Substitutions in a minibinder against a FeoA-like protein

The target is a ferrous iron transporter FeoA-like domain-containing protein from Sutterellaceae.

Target sequence: MIMKKTMSRIHPLTESDLMTNVTVVRMKLDVSEQEKLSQLGLHQGGTIRVLQRALNEPLLLAIGDARIGVNYETAQKIFVY

Starting binder: QLMRELTSAYRKYRHRFKEDEPITLLWREFRAIARKYPDDLLEMAKGGETAWDVLFRIAAAFFAEAARQ

A model of the two together, with the target as the first chain:
């Protein structure tokens, strides 16, 4: 199928295809929230993958070997391509 | 209680973590278990953590252990 030919445009993490590596462009979050996520390996320029998503449920992300839960509302403010 | 159920769920899947699908199934179980024991999670909270924050931290530790299969 041609799902990959949907252009890699900047989009909220909550709209990423599952199991697909994306690159973090920016996070529209407070500096303190960004620092907390960075300590978990989620930072601008990083590569991440959404493993599991459901509407208004915490997402499960893969960041390297780490598997990290993130609130849905927080993920809406993380932009990736 | 909370830690006993989380550990039991983890043991059910821990040898299958070379693939992401079992991790997503365990994640769903962890969330269900957390909803049964919010007070247990809050008792473990640090620095203004919510119950979900505590679960995320505990789950990350289990997943980190599993990554070395």
């Amino acid at each position: 199928m041609i799902m990959k030919k949907t252009m890699s445009r900047i989009h909220p993490l909550t709209e990423s295809d599952l199991m697909t590596n994306v690159t973090v462009v920016r996070m529209k979050l407070d500096v303190s929230e960004q620092e907390k996520l960075s300590q978990l390996g989620l930072h601008q320029g990083g590569t991440i993958r959404v493993l599991q998503r459901a509407l208004n449920e915490p997402l499960l992300l893969a960041i390297g070997d780490a598997r990290i839960g993130v609130n849905y509302e927080t993920a809406q403010k993380i932009f990736v391509y | 209680q909370l830690m006993r159920e989380l550990t039991s769920a983890y043991r059910k899947y821990r040898h299958r973590f070379k693939e992401d699908e079992p991790i997503t199934l365990l994640w769903r179980e962890f969330r269900a278990i957390a909803r049964k024991y919010p007070d247990d999670l809050l008792e473990m909270a640090k620095g203004g953590e919510t119950a979900w924050d505590v679960l995320f931290r505990i789950a990350a530790a289990f997943f980190a252990e599993a990554a070395r299969q």

All structures and binding effects described here come from computation rather than measurement.

The starting binder is the first incumbent, the design a mutant must beat, and the first mutant is K18R+R31L+A60N. Binder loop residue Lys18 has no steady target contact. Arg31, in helix 2, hydrogen-bonds to target Gln52, forms a salt bridge with Glu57 and rests on Pro58. Ala60, in helix 4, grazes target Arg67 and Ile68. The predicted effect on binding is detrimental. No reliable pose emerges, so contacts cannot explain the loss.

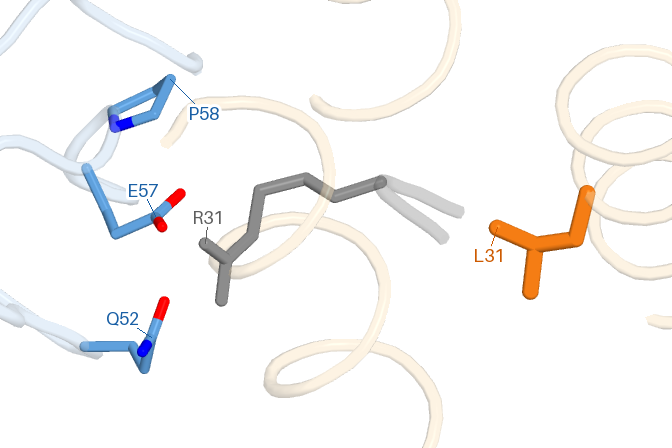
R31L overlaid on the incumbent's pose near target Gln52, Glu57 and Pro58, with the old side chain gray, the new one orange and target residues blue. Dashes in these pictures mark polar contacts in a single prediction; the text follows the consensus of the predictions, so the two can differ.

K18R+A60N changes the same loosely engaged Lys18 and Ala60 while keeping binder Arg31. Under this pair, the interface is expected to become weaker. The pose is again uncertain, so replacing Arg31 cannot be the whole explanation for the previous result.

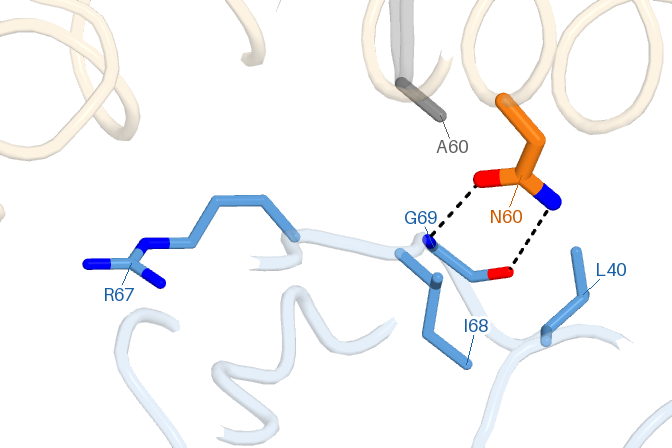
A60N beside target Leu40, Arg67, Ile68 and Gly69.

W27R+F56Y alters two binder aromatics. Trp27, in helix 2, hydrogen-bonds to target Gln52 and lies against Leu59, Leu60 and Gly69. Phe56, in helix 4, covers target Pro58, Gly69, Val70 and Asn71. It would seem that the pair leaves predicted affinity lower. The mutant cannot be placed with confidence, perhaps because a charge and a hydroxyl are costly to bury on this largely nonpolar surface.

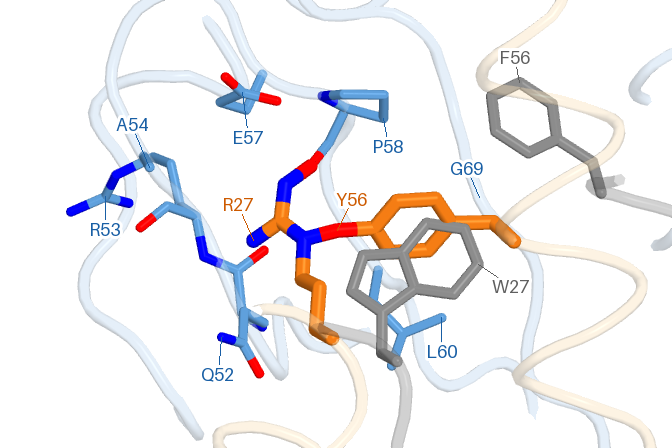
W27R+F56Y with target Gln52, Pro58, Leu60 and Gly69.

D20T+T24N+R31D runs along helix 2. Binder Asp20 pairs with target Arg49 and Arg67 and touches Met19 and Leu51, Thr24 meets target Leu51 and Gln52, and Arg31 pairs with target Glu57. These substitutions are predicted to make a poorer binder than the incumbent. No dependable pose results. Removing salt bridges and putting an acid near target Glu57 are plausible causes.

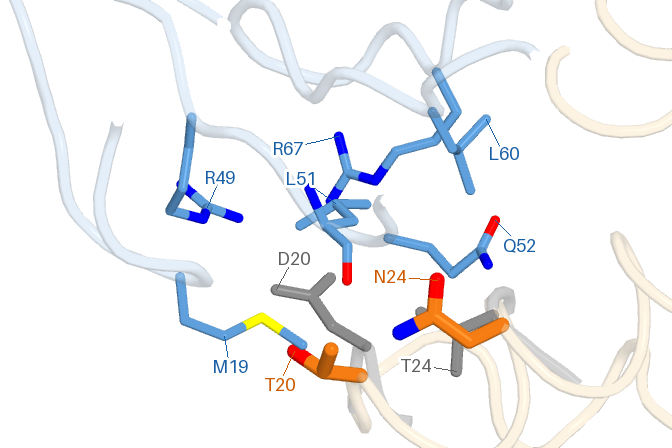
D20T+T24N overlaid on the incumbent's pose near target Arg49, Leu51, Gln52 and Arg67.

T24D+R31H again replaces binder Thr24, beside target Leu51 and Gln52, and Arg31, the partner of target Glu57. If it is introduced, the computed verdict for binding is impairment. The binding geometry is unresolved, but aspartate may sit badly beside a leucine, and histidine lacks arginine's reach and steady charge.

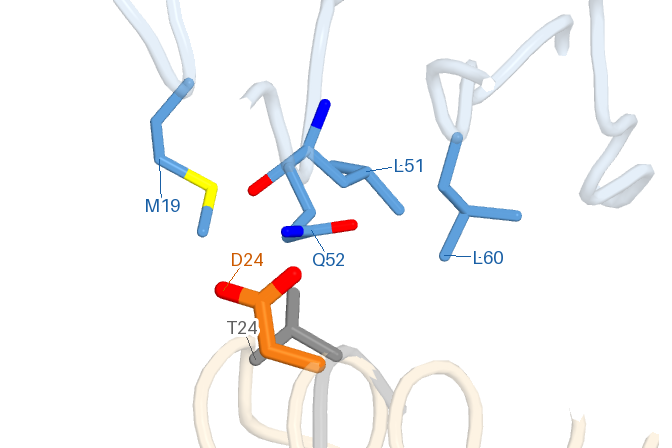
T24D overlaid on the incumbent's pose near target Leu51, Gln52 and Leu60.

D20Y+I23M+T24L replaces binder Ile23, which leans on target Arg67, together with the salt-bridging Asp20 and with Thr24, both neighbors of target Leu51. The modelled effect on binding is unfavorable. There is no trustworthy pose to inspect, though the added nonpolar bulk may be a poor exchange for an acid facing the target's arginines.

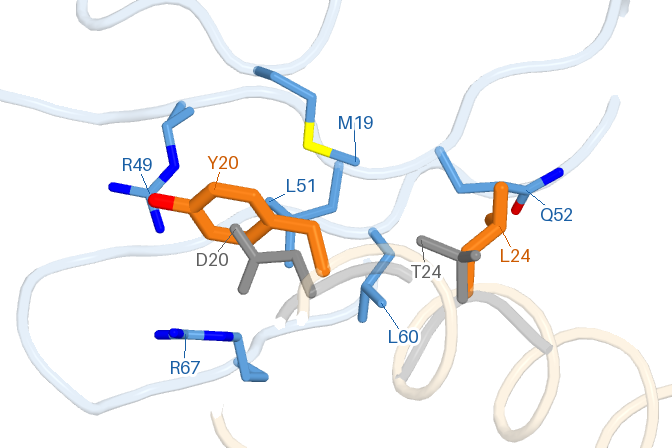
D20Y+T24L overlaid on the incumbent's pose near target Met19, Arg49, Leu51 and Arg67.

K18R+F56V+A60N combines the earlier substitutions at the loosely engaged Lys18 and Ala60 with a smaller replacement for Phe56, whose ring spans target Pro58 and Gly69 through Asn71. Under these changes, the interface is predicted to become far stronger, and the mutant becomes the incumbent. Arg18 lies against target Asp65 and makes a backbone hydrogen bond to Arg67. Asn60 touches target Ile68 and hydrogen-bonds to the backbone of Gly69, while Val56 retains target Pro58, Gly69 and Val70.

Because K18R+A60N alone fares worse than the start, F56V makes the difference in this background. Compact valine probably lets helix 4 settle against the target strand where an aromatic ring holds it away. Whether it would help without its companions is untested.

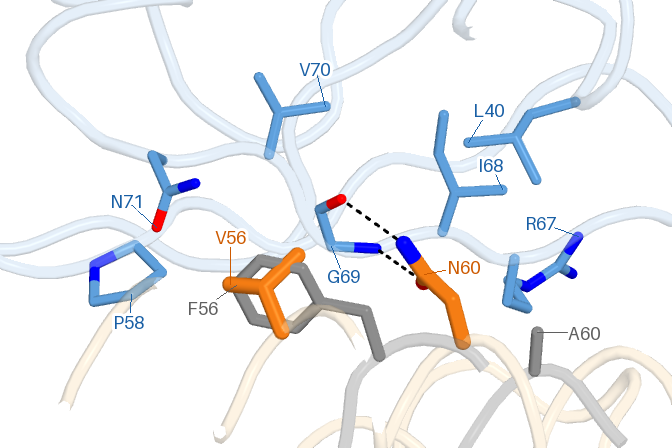
F56V+A60N with target Pro58, Ile68, Gly69 and Val70.

T24V+T50S+A61S changes binder Thr24, now touching only target Gln52, along with Thr50 in a loop and Ala61 in helix 4, neither in steady contact. It would seem that the combination leaves computed affinity far lower. No pose is well defined. Valine is nearly threonine's shape, so the hydroxyl at position 24 may matter, but the serines could instead unsettle the binder's fold.

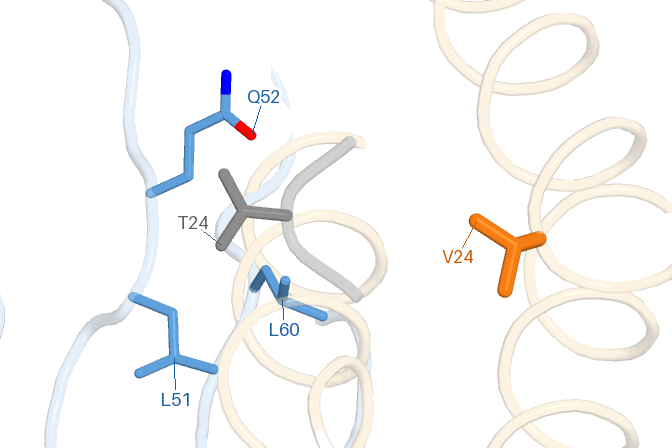
T24V overlaid on the incumbent's pose near target Leu51, Gln52 and Leu60.

T24H+F63V replaces Thr24, next to target Gln52, and Phe63, which extends from helix 4 over target Leu60, Arg67 and Ile68. With these in place, the binder is expected to be far poorer than the incumbent. Its placement becomes uncertain. Valine probably cannot fill the ring's space, and histidine may be too bulky for position 24.

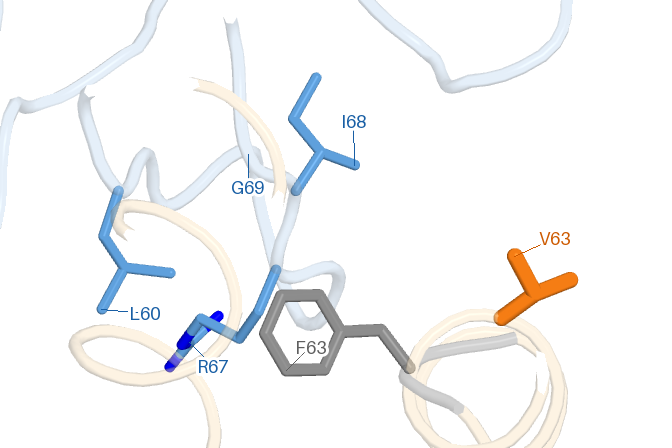
F63V overlaid on the incumbent's pose near target Leu60, Arg67 and Ile68.

R18K+R31L removes two binder arginines: Arg18, which engages target Asp65 and Arg67, and Arg31, still paired with target Glu57. If both are replaced, the predicted verdict is severe impairment. Without a credible pose the cause is unclear, although lysine, despite its charge, may not reproduce the packing of arginine's flat guanidinium group.

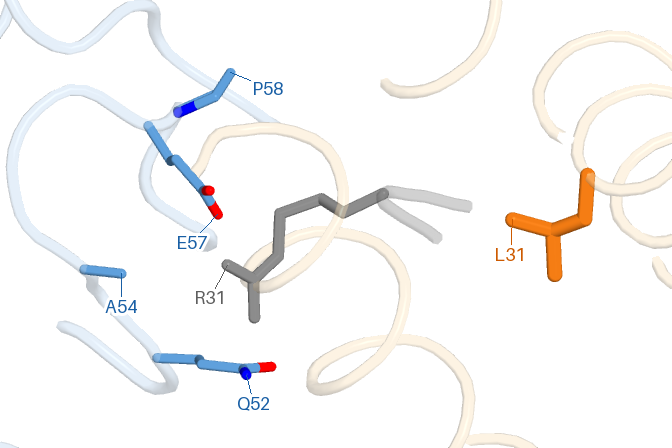
R31L overlaid on the incumbent's pose near target Gln52, Glu57 and Pro58.

I23A+R31L trims Ile23, which now contacts target Leu60 and Arg67, and again removes the salt bridge to target Glu57. The predicted effect on binding is favorable, and both substitutions are carried forward. Ala23 still meets target Arg67, Leu31 only brushes target Glu57 and Pro58, and binder Arg28 gains a hydrogen bond to target Gln52. These contacts do not readily explain the gain, though a smaller residue at 23 may ease the seating of helix 2. Since R31L is tolerated here, suspicion for the preceding loss falls on R18K.

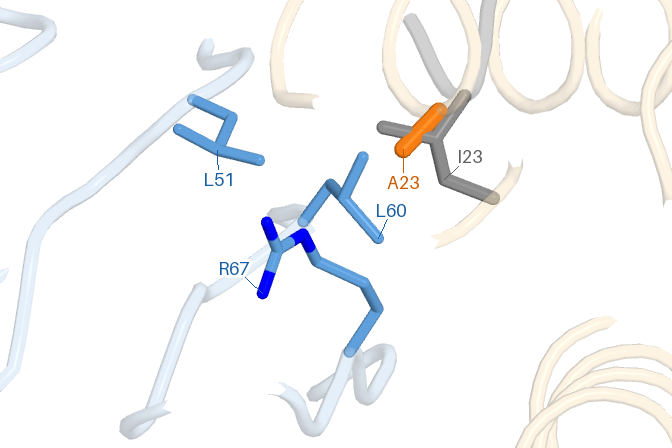
I23A beside target Leu51, Leu60 and Arg67.

W27R+F63Q puts polar residues in place of binder Trp27, which covers target Gln52, Pro58, Leu59, Leu60 and Gly69, and Phe63, which covers target Leu60, Arg67 and Ile68. Under this pair, the modelled interface becomes far weaker. No convincing pose remains. As with the earlier mutant containing W27R, the likely cost is lost aromatic packing around target Leu60, though neither substitution is tested alone.

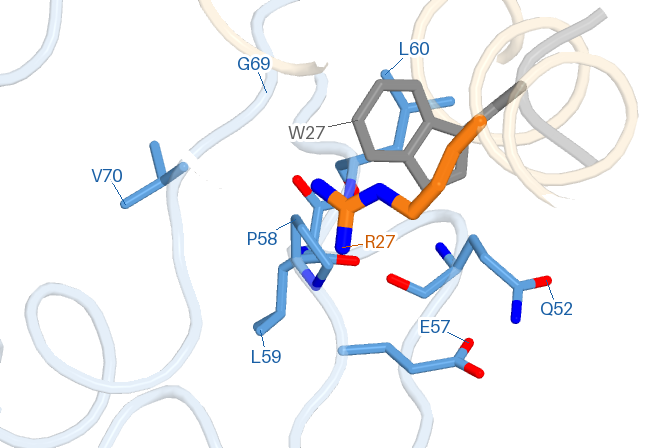
W27R overlaid on the incumbent's pose near target Gln52, Pro58, Leu60 and Gly69.

L31V+N60Q shortens Leu31, at the fringe of target Glu57 and Pro58, and lengthens Asn60, which touches target Ile68 and bonds to the Gly69 backbone. It would seem that this leaves predicted affinity much lower. The binder shifts, neither new residue holds a steady contact, and binder Arg18, Arg28 and Phe63 all lose interactions. Glutamine's extra methylene may carry the amide past its backbone partner, while valine may also weaken helix 2.

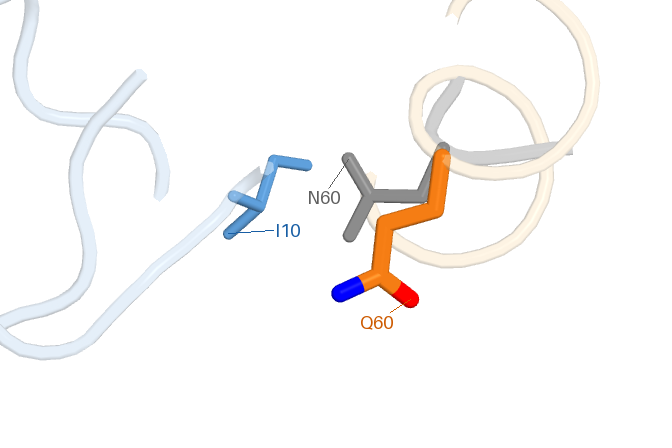
N60Q with the incumbent laid onto the mutant's pose, showing target Ile10.

R28Q+W52Y changes Arg28 in helix 2, hydrogen-bonded to target Gln52, and Trp52 in helix 4, which rests on target Pro58. The resulting binder is predicted to be on par with the incumbent, which stays. Gln28 preserves the hydrogen bond, Tyr52 meets target Glu57 and Pro58, and binder Arg18 gains a salt bridge to target Asp65. Each replacement appears able to do its predecessor's job.

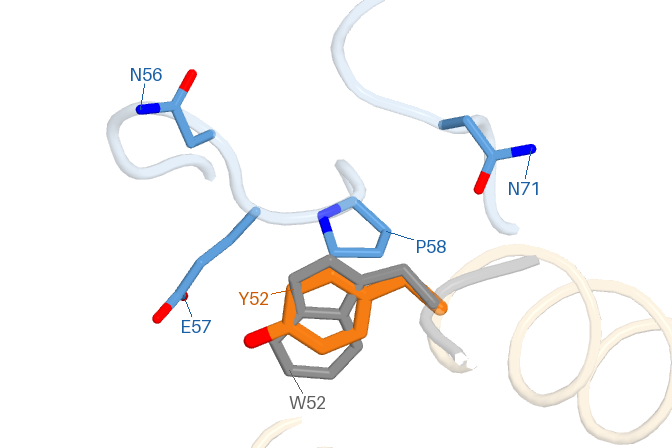
W52Y among target Asn56, Glu57, Pro58 and Asn71.

F17L+A23T alters binder loop residue Phe17 and nearby Ala23, both in contact with target Arg67. If it is introduced, the computed verdict is improvement, making this mutant the incumbent. Leu17 only skims target Asp65 and Arg67, whereas Thr23 reaches target Leu60 as well as Arg67. Threonine may restore useful packing without isoleucine's bulk, but the loop substitution could also contribute.

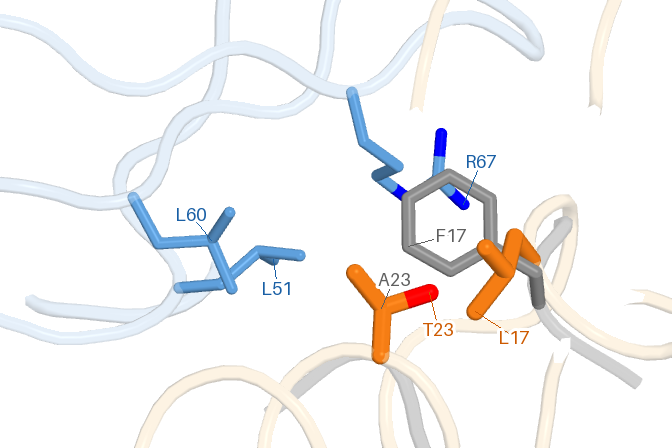
F17L+A23T with target Leu51, Leu60 and Arg67.

T23Q+R35D+W52S replaces Thr23, against target Leu60 and Arg67; Arg35, a helix 2 partner of target Glu57; and Trp52, which lies on target Pro58 and now bonds to the Asn56 backbone. The expected effect on binding is strongly detrimental. Gln23 hydrogen-bonds to target Arg67 but leaves Leu60, Asp35 has no steady partner, and Ser52 scarcely reaches the target. Binder Arg18 also loses its hold. Charge reversal near target Glu57 and loss of the ring over Pro58 probably outweigh the new bond.

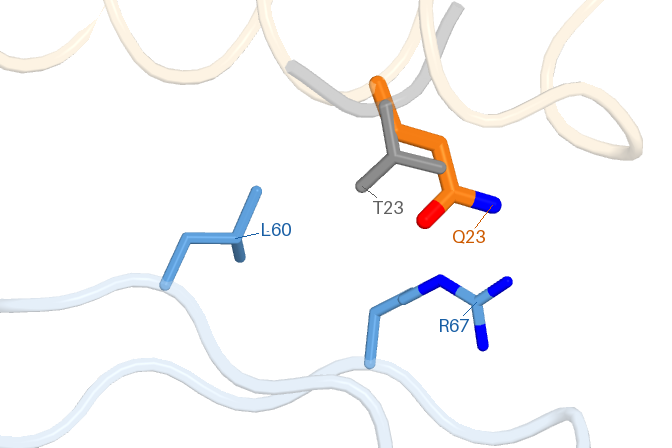
T23Q beside target Leu60 and Arg67.

D20E+R28L lengthens Asp20, which bridges target Arg49 and Arg67, and replaces Arg28, the hydrogen-bond partner of target Gln52. Under these substitutions, the predicted interface becomes neither stronger nor weaker, and the incumbent is retained. Glu20 pairs with target Arg49 but no longer Arg67, and Leu28 rests against target Gln52. New hydrogen bonds, from binder Leu17 to target Arg67 through the backbone and from binder Trp27 to target Gln52, may offset the losses.

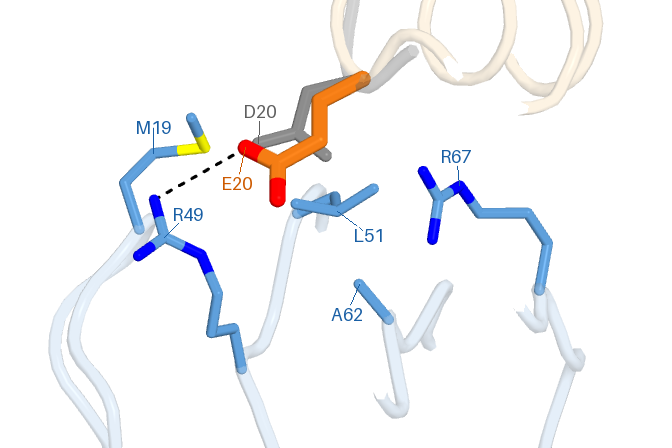
D20E with target Met19, Arg49, Leu51 and Arg67.

E19D+L31F shortens binder loop residue Glu19, in marginal contact with target Arg67, and enlarges Leu31, now settled on target Pro58. It would seem that the pair leaves modelled affinity lower. Asp19 remains marginal and Phe31 contacts target Glu57 and Pro58, but binder Trp52 loses its bond to the target Asn56 backbone. The added ring may disturb that tryptophan, although an effect of E19D cannot be excluded.

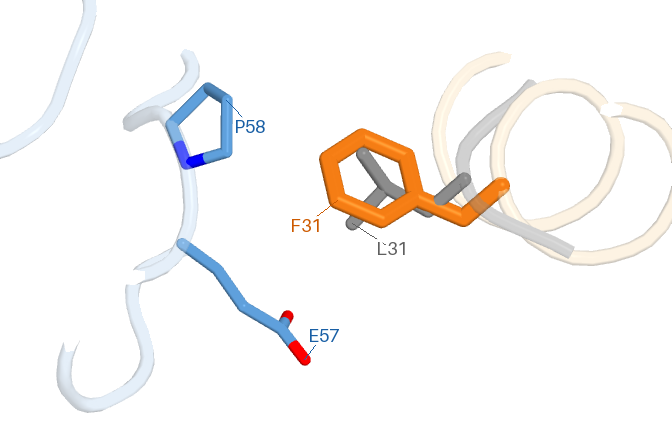
L31F beside target Glu57 and Pro58.

The best design overall is the incumbent produced by F17L+A23T. It differs from the start by F17L+K18R+I23T+R31L+F56V+A60N and is predicted to bind far better, with a confidently modelled interface.

Final binder: QLMRELTSAYRKYRHRLREDEPTTLLWREFLAIARKYPDDLLEMAKGGETAWDVLVRIANAFFAEAARQ

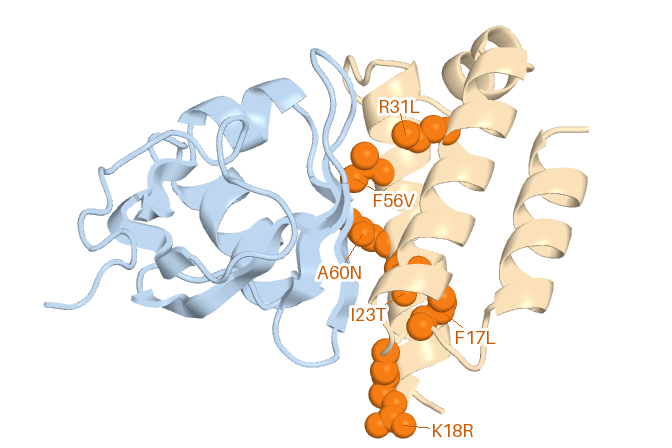
The whole final complex, with the target pale blue, the binder pale orange and side chains that differ from the start as orange spheres.

The predictions favor a binder that lays two helices over the target surface formed by Pro58 through Leu60 and Arg67 through Val70. Aromatic Trp27 and Phe63 supply the central packing, while binder position 56 does better with compact valine than with a ring, at least alongside Arg18 and Asn60. That asparagine has the length to bond to the target Gly69 backbone, and the arginine holds the binder loop against target Asp65 and Arg67.

Around this center, the predictions favor an acid at binder position 20 facing the target's arginines, a small residue such as threonine at 23, and threonine retained at 24. Near target Pro58 they favor leucine at 31 and an aromatic at 52, with binder Arg35 pairing with target Glu57 and binder Asp53 bonding to target Asn71. Position 28 accepts varied chemistry. The binder changes to avoid, all inferred from combined substitutions, are acids near target Glu57, loss of the rings at 27, 52 or 63, lysine at 18, a longer amide at 60, and aromatic bulk at 31 or 56.